The target is a DUF3592 domain-containing protein from Thermomonas.

Target sequence: MLSWIRKWLYALAMLGGLIIAAWWAMQQTSSYTRLEALIQRHPVVADEVGQVSSIRLPFFGYGVDVTDGRMDPNFRVRVVGSKGEGVVRADFVDGAIADAILITPGGHAIPLVIPR

Starting nanobody, numbered sequentially rather than by an antibody scheme: DVQLVESGGGLVQPGGSLRLSCAASGRTFSNDPVGWFRQAPGKAREFVVAIIRGFPIDDAVSLEGRFTISRDNAKNTVYLQINSLRPEDTAVYYCASSRSPEYFKYGDPGSYDYWGQGTLVTVSS

Predicted structure:
């Protein structure tokens, strides 16, 4: 009985460590860095949330889609600005942002035109 | 121009699950915003969840993550998965869509152009 409890505790600790490591690793990717750059520079984001002070990735605010051997990340990030907090959702295809929307503090959804 | 038909409602026990369907006919709505609303007897219609360009929006009413929206473009159908059902979830559930995707207030019923007939979900007490 006690050895069973210890095995479960080790499994939970290892699972927790893997989750934290994956969360940290996703923030180091070039895809995430490109998304941060888009958010910082996009005029619609500036208009709706104001001057951006922080961009936060929740622990489970990302995923990876596997299509034909290609791994395409997706992100849900919180954007804190001078006018309030918004959420940006973005999908990647083949290393580029394929689609993105801004959820405004006022409860509107706005597609983000991806700059060239 | 598009007709929406909800299905999947019924009587369930507390703690159970249901999957509601919203099938579209007349045209494809694969890029249109779609929302689920509910109306309990004697109460105002309430926003539940929406899906916008493939992005689920569940911030206002999807209490405790129990409501999950998804879209199957091949079947021109949007689904609402309701888990851990409670008596207070008893309502008529409506599916709605809009042709105004560029600036869209997803929680406002007035922002939606097309509505289904509704499907009744009853959770026994």

All structures and binding outcomes here are computed predictions, with no measurements behind them.

The first candidate swaps binder phenylalanine 55 to tryptophan, which on this prediction would make binding much weaker than in the starting design, our template. Phe55, in the CDR2 loop, lies against target strand residues Arg89, Ala90, Asp91, Asp99, Ala100 and Ile101. The tryptophan variant cannot be placed reliably on the target, perhaps because its double ring fits this patch poorly.

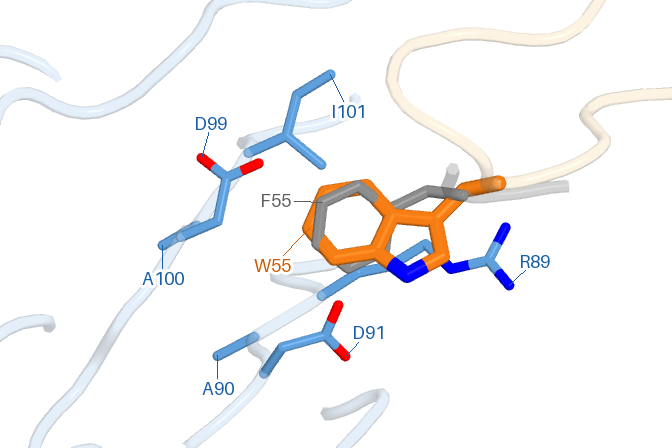
Phenylalanine 55 (gray) to tryptophan (orange), with target Arg89, Ala90, Asp91, Asp99, Ala100 and Ile101 in blue. In every panel, a dashed line is a polar contact in that particular model; a bond that most other predictions lack is treated as absent in the text.

Swapping phenylalanine 55 to leucine is predicted to underperform the template by a wide margin. No dependable pose emerges. Leucine is still hydrophobic, so the patch seems to need something more, possibly the flat face of the phenyl ring.

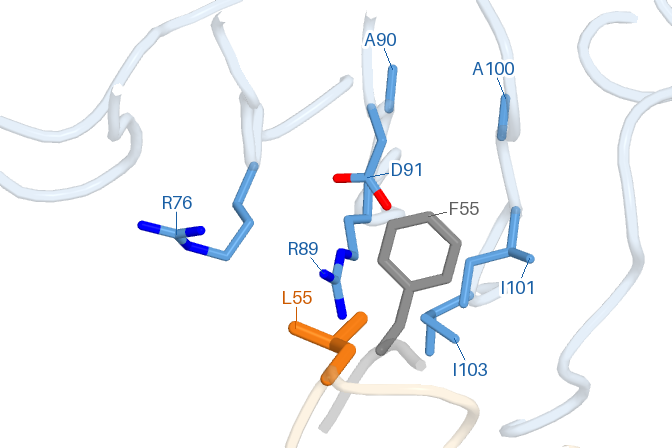
Phenylalanine 55 to leucine, with target Arg76, Arg89, Ala90, Asp91, Ala100, Ile101 and Ile103.

If we swap binder arginine 53 to histidine, binding is expected to be poorer. Arg53, also in CDR2, forms a salt bridge with target Asp99 and rests against Pro111. Histidine is shorter and mostly neutral, so it probably cannot keep that charge pair, although its placement is uncertain.

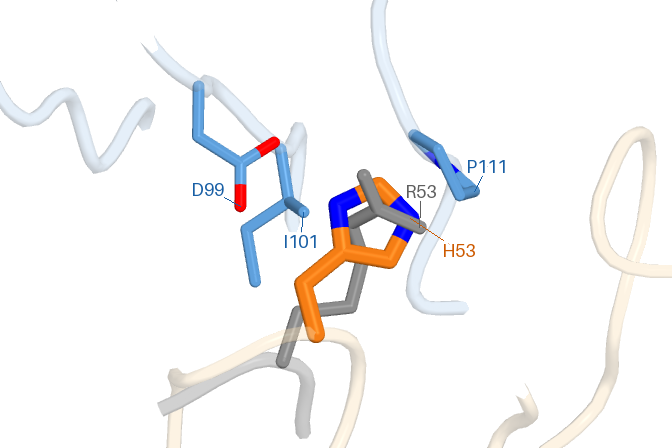
Arginine 53 to histidine, with target Asp99, Ile101 and Pro111.

For this binder, tyrosine 106 to tryptophan greatly hinders predicted binding. Tyr106, in CDR3, fits against target Ile103, Gly107 and His108. Glycine lets a ring come close to the backbone, and a bulkier ring may spoil that fit, but the modelled complex is too unsettled to show it.

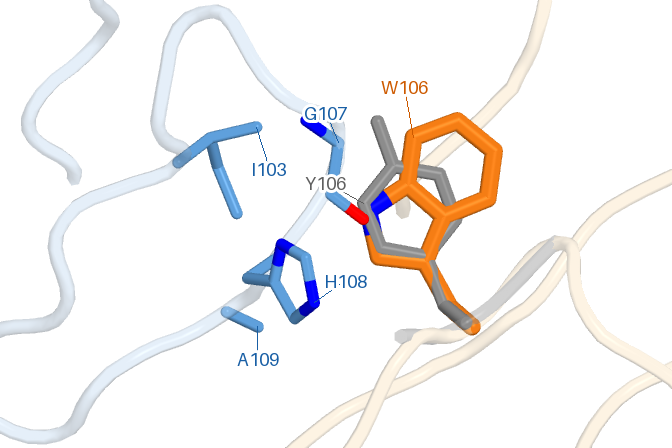
Tyrosine 106 to tryptophan, overlaid on the template's pose, with target Ile103, Gly107, His108 and Ala109.

What swapping binder tyrosine 103 to phenylalanine does to computed binding is reduce it sharply. This CDR3 tyrosine touches target His108 and Ile110, and the variant has no trustworthy pose. Only the hydroxyl is removed, which suggests that a polar tip matters here, though the packing contacts do not show why.

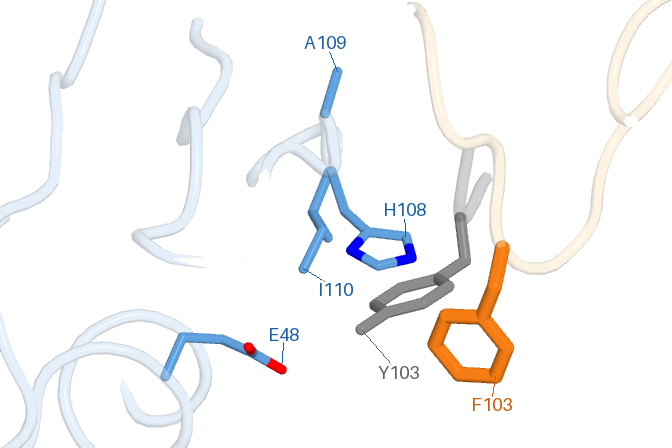
Tyrosine 103 to phenylalanine, overlaid on the template's pose, with target Glu48, His108, Ala109 and Ile110.

On this prediction, swapping binder isoleucine 57 to valine would leave binding about the same. Either side chain at this CDR2 position meets target Ile103, so the hydrophobic contact appears to tolerate one less carbon. The template keeps isoleucine.

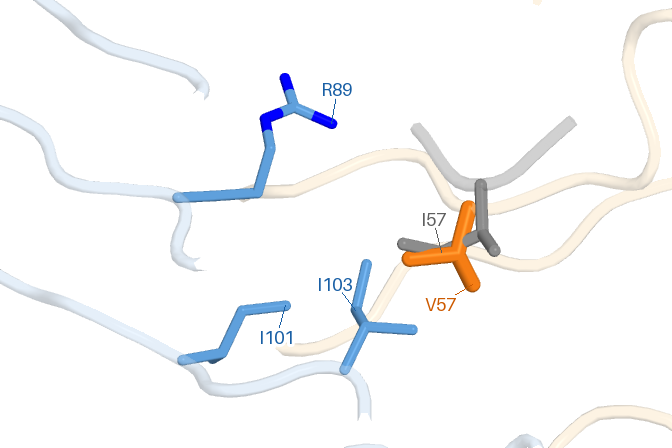
Isoleucine 57 to valine, with target Arg89, Ile101 and Ile103.

The candidate with arginine 53 to threonine falls far below the template in predicted binding. It finds no convincing position on the target. A short, neutral side chain plausibly supplies neither the charge for target Asp99 nor the reach to Pro111.

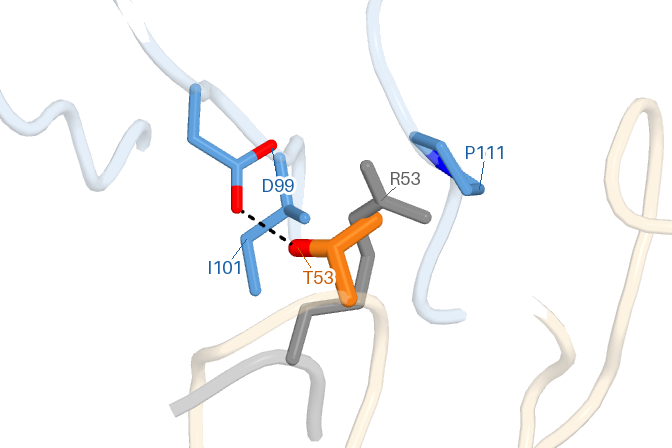
Arginine 53 to threonine, with target Asp99, Ile101 and Pro111.

If the swap is arginine 53 to glutamate, binding is expected to be much poorer. A negative charge replaces the positive one that pairs with target Asp99. Repulsion is a reasonable inference, though there is no reliable structure to check it against.

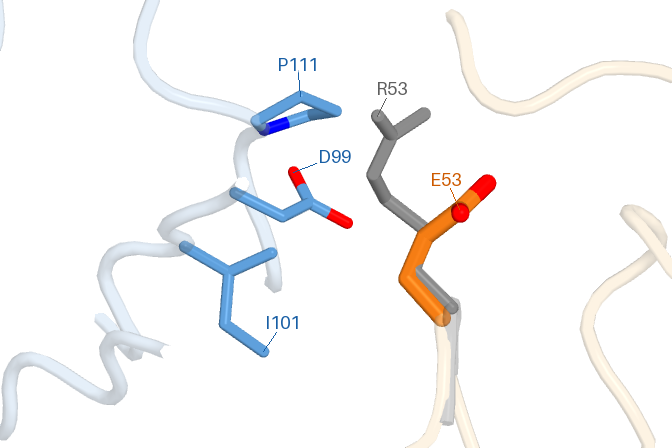
Arginine 53 to glutamate, overlaid on the template's pose, with target Asp99, Ile101 and Pro111.

For this binder, tyrosine 106 to threonine severely hinders modelled binding. The pose becomes doubtful. Threonine retains a hydroxyl but has no ring, and probably cannot cover target Ile103, Gly107 and His108 as tyrosine does.

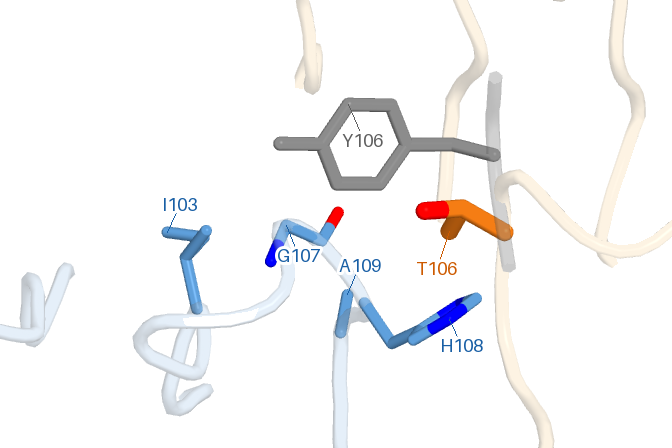
Tyrosine 106 to threonine, with target Ile103, Gly107, His108 and Ala109.

The predicted effect of phenylalanine 55 to glutamine is a large drop in binding. No clear binding arrangement remains. Although the target patch includes charged residues, a flexible amide seems a poor substitute for a ring lying over Ala90, Ala100 and Ile101.

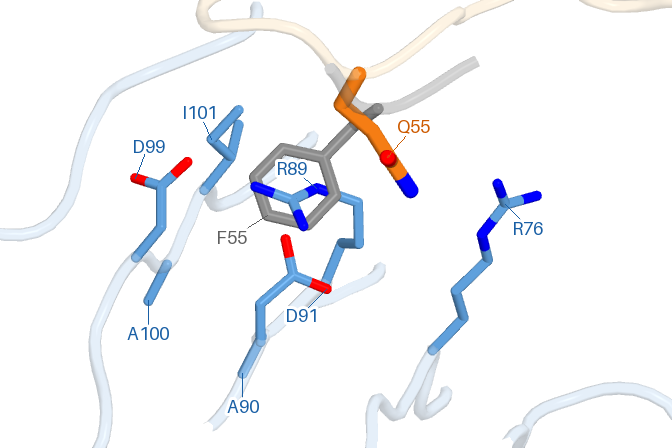
Phenylalanine 55 to glutamine, with target Arg76, Arg89, Ala90, Asp91, Asp99, Ala100 and Ile101.

As computed, tyrosine 106 to glutamate would make binding far weaker. The variant's placement is unresolved. It presumably gives up the ring's packing while bringing a charge, which is costly to pull out of water, toward the target's hydrophobic Ile103.

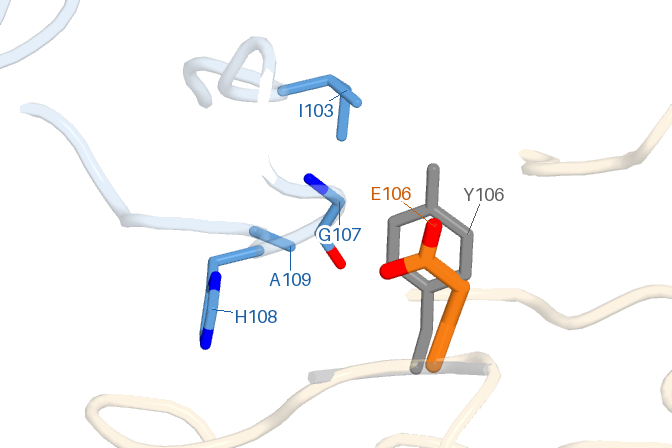
Tyrosine 106 to glutamate, overlaid on the template's pose, with target Ile103, Gly107, His108 and Ala109.

Swapping binder proline 101 to valine is predicted to outperform the template. Pro101, in CDR3, only grazes target Ala109 and Pro111, and valine makes no lasting contact, so these contacts do not explain the gain. Removing proline's backbone restriction may let the loop settle more favorably. This candidate becomes the template.

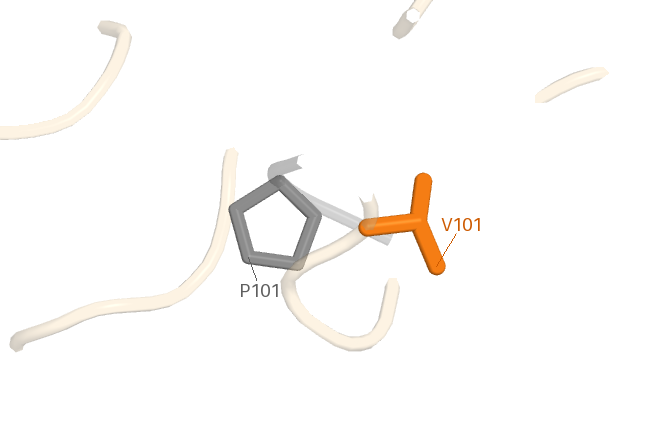
Proline 101 to valine, with no target residue near enough to draw.

If we swap tyrosine 106 to serine, binding is expected to be much poorer. In the new template, Tyr106 lies against target Ile103, Gly107 and His108, and its backbone hydrogen-bonds to that of Gly107. Serine could in principle make the same bond, yet yields no credible pose, suggesting that the ring holds this segment in place.

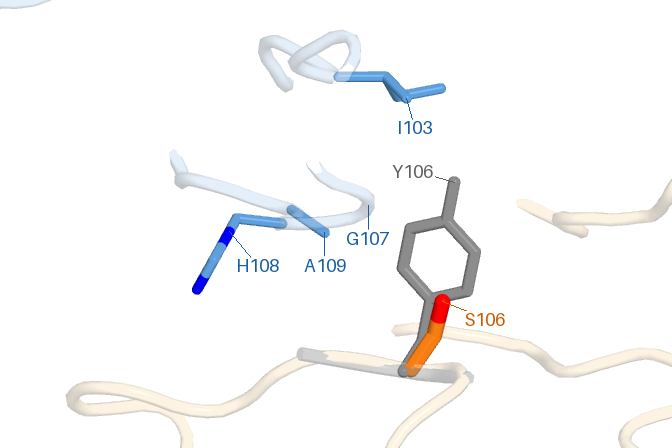
Tyrosine 106 to serine, overlaid on the template's pose, with target Ile103, Gly107, His108 and Ala109.

For this binder, arginine 53 to phenylalanine hinders predicted binding. The ring settles against target Asp99 and Ile101, but the salt bridge and the Pro111 contact disappear, and binder Ile52 loses touch with target Ala109. As with histidine, the loss is milder than with threonine or glutamate, so a ring may recover part of arginine's contribution through packing.

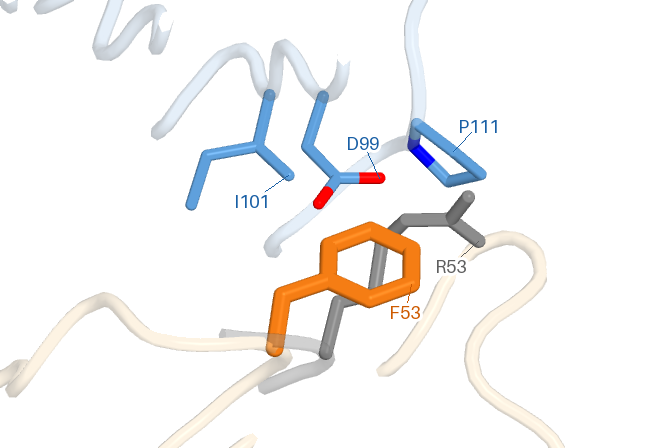
Arginine 53 to phenylalanine, with target Asp99, Ile101 and Pro111.

What swapping binder tyrosine 103 to arginine does to computed binding is improve it. In the current template, the tyrosine leans on target Ile110. Arginine keeps that contact, touches and hydrogen-bonds to His108, and forms a salt bridge with Glu48 on a target helix. Its long stem apparently does the ring's packing while its charged tip gains polar partners. The template now carries both Val101 and Arg103.

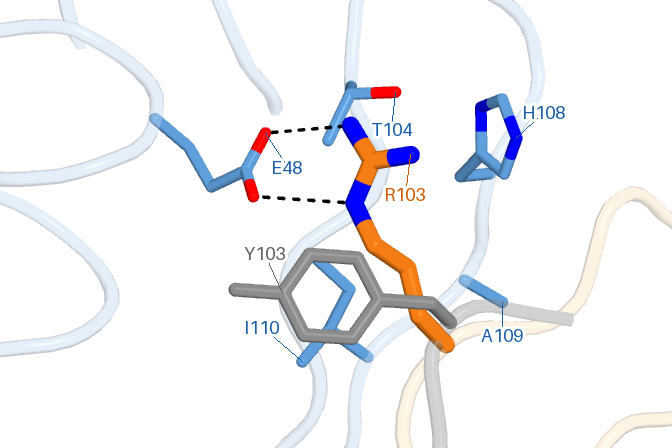
Tyrosine 103 to arginine, with target Glu48, Thr104, His108, Ala109 and Ile110.

On this prediction, binder aspartate 58 to asparagine would make essentially no difference to binding. Neither residue at this CDR2 position consistently touches the target. The hydrogen bond from binder Arg103 to target His108 drops out, which suggests that it contributes little alone. The template keeps aspartate.

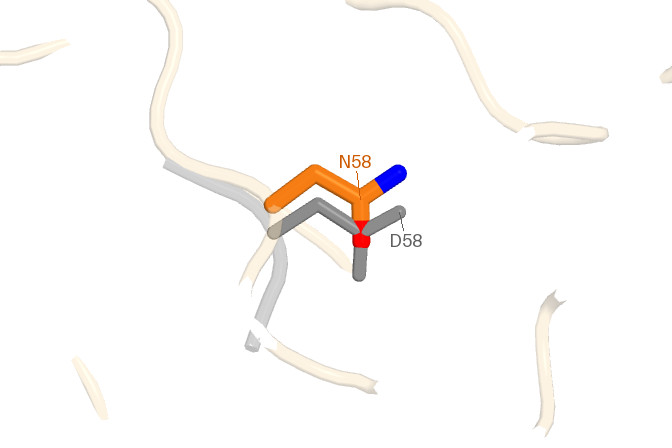
Aspartate 58 to asparagine, with no target residue near enough to draw.

The candidate with binder serine 111 to glutamate roughly matches the template in predicted binding. This CDR3 position has no persistent target contact before or after, so the added charge probably finds nothing there to attract or repel. Serine stays.

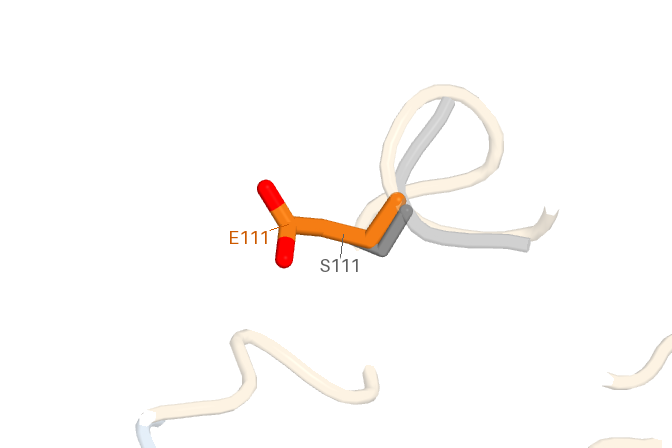
Serine 111 to glutamate, with no target residue close enough to show.

If we swap binder lysine 105 to tyrosine, binding is expected to be far poorer. Lys105, in CDR3, rests on target His108, while tyrosine touches both His108 and Gly107. However, binder Arg103 loses its hydrogen bond to His108, and binder Tyr106 loses its backbone bond to Gly107. The ring may displace the loop, and since the first bond seems dispensable, the backbone pairing is the likelier cost. Lysine stays.

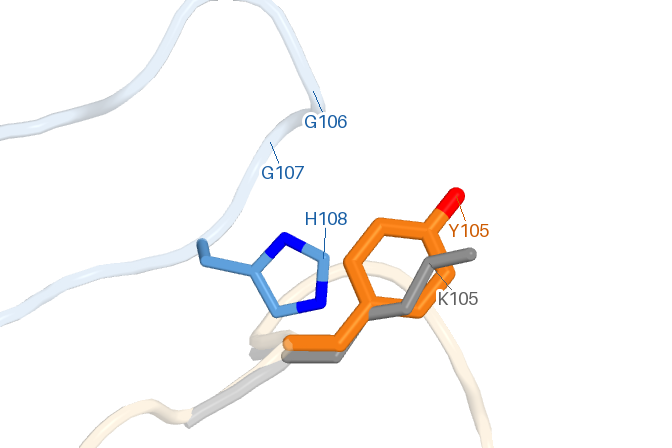
Lysine 105 to tyrosine, with target Gly106, Gly107 and His108.

The best design combines proline 101 to valine with tyrosine 103 to arginine. It is predicted to bind far better than the starting nanobody, with moderate confidence in the modelled interface.

Final sequence: DVQLVESGGGLVQPGGSLRLSCAASGRTFSNDPVGWFRQAPGKAREFVVAIIRGFPIDDAVSLEGRFTISRDNAKNTVYLQINSLRPEDTAVYYCASSRSVERFKYGDPGSYDYWGQGTLVTVSS

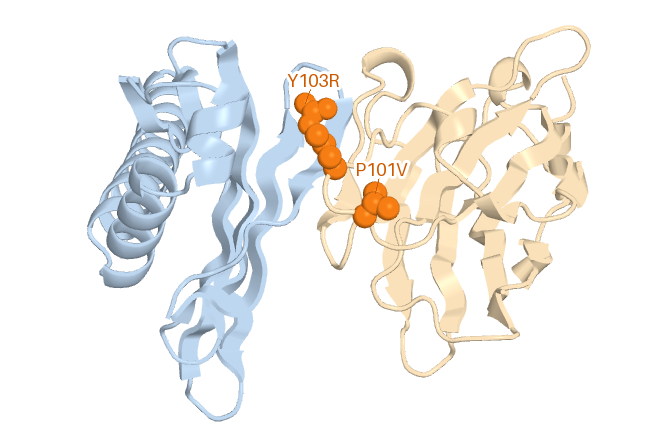
The final complex, with the target in pale blue, the binder in pale orange, and binder Val101 and Arg103 side chains as orange spheres.

The predictions favor a binder that holds this target's strands with both CDR2 and CDR3. In CDR2, they favor a phenyl ring at 55 over the target patch around Ala90 and Ile101, a long positive side chain at 53 for target Asp99, and isoleucine or valine at 57 against target Ile103. In CDR3, they favor tyrosine at 106 beside target Gly107, arginine at 103 reaching target Glu48, lysine over tyrosine at 105, and valine over proline at 101. Backbone hydrogen bonds from binder Pro56, Phe104 and Tyr106 to target Arg89, Ala109 and Gly107, respectively, also look worth preserving.

They disfavor enlarging or removing the rings at binder 55 and 106, removing or reversing the charge at 53, and leaving 103 without a polar tip. The swaps tried at 58 and 111, which do not engage the target, offer no predicted gain.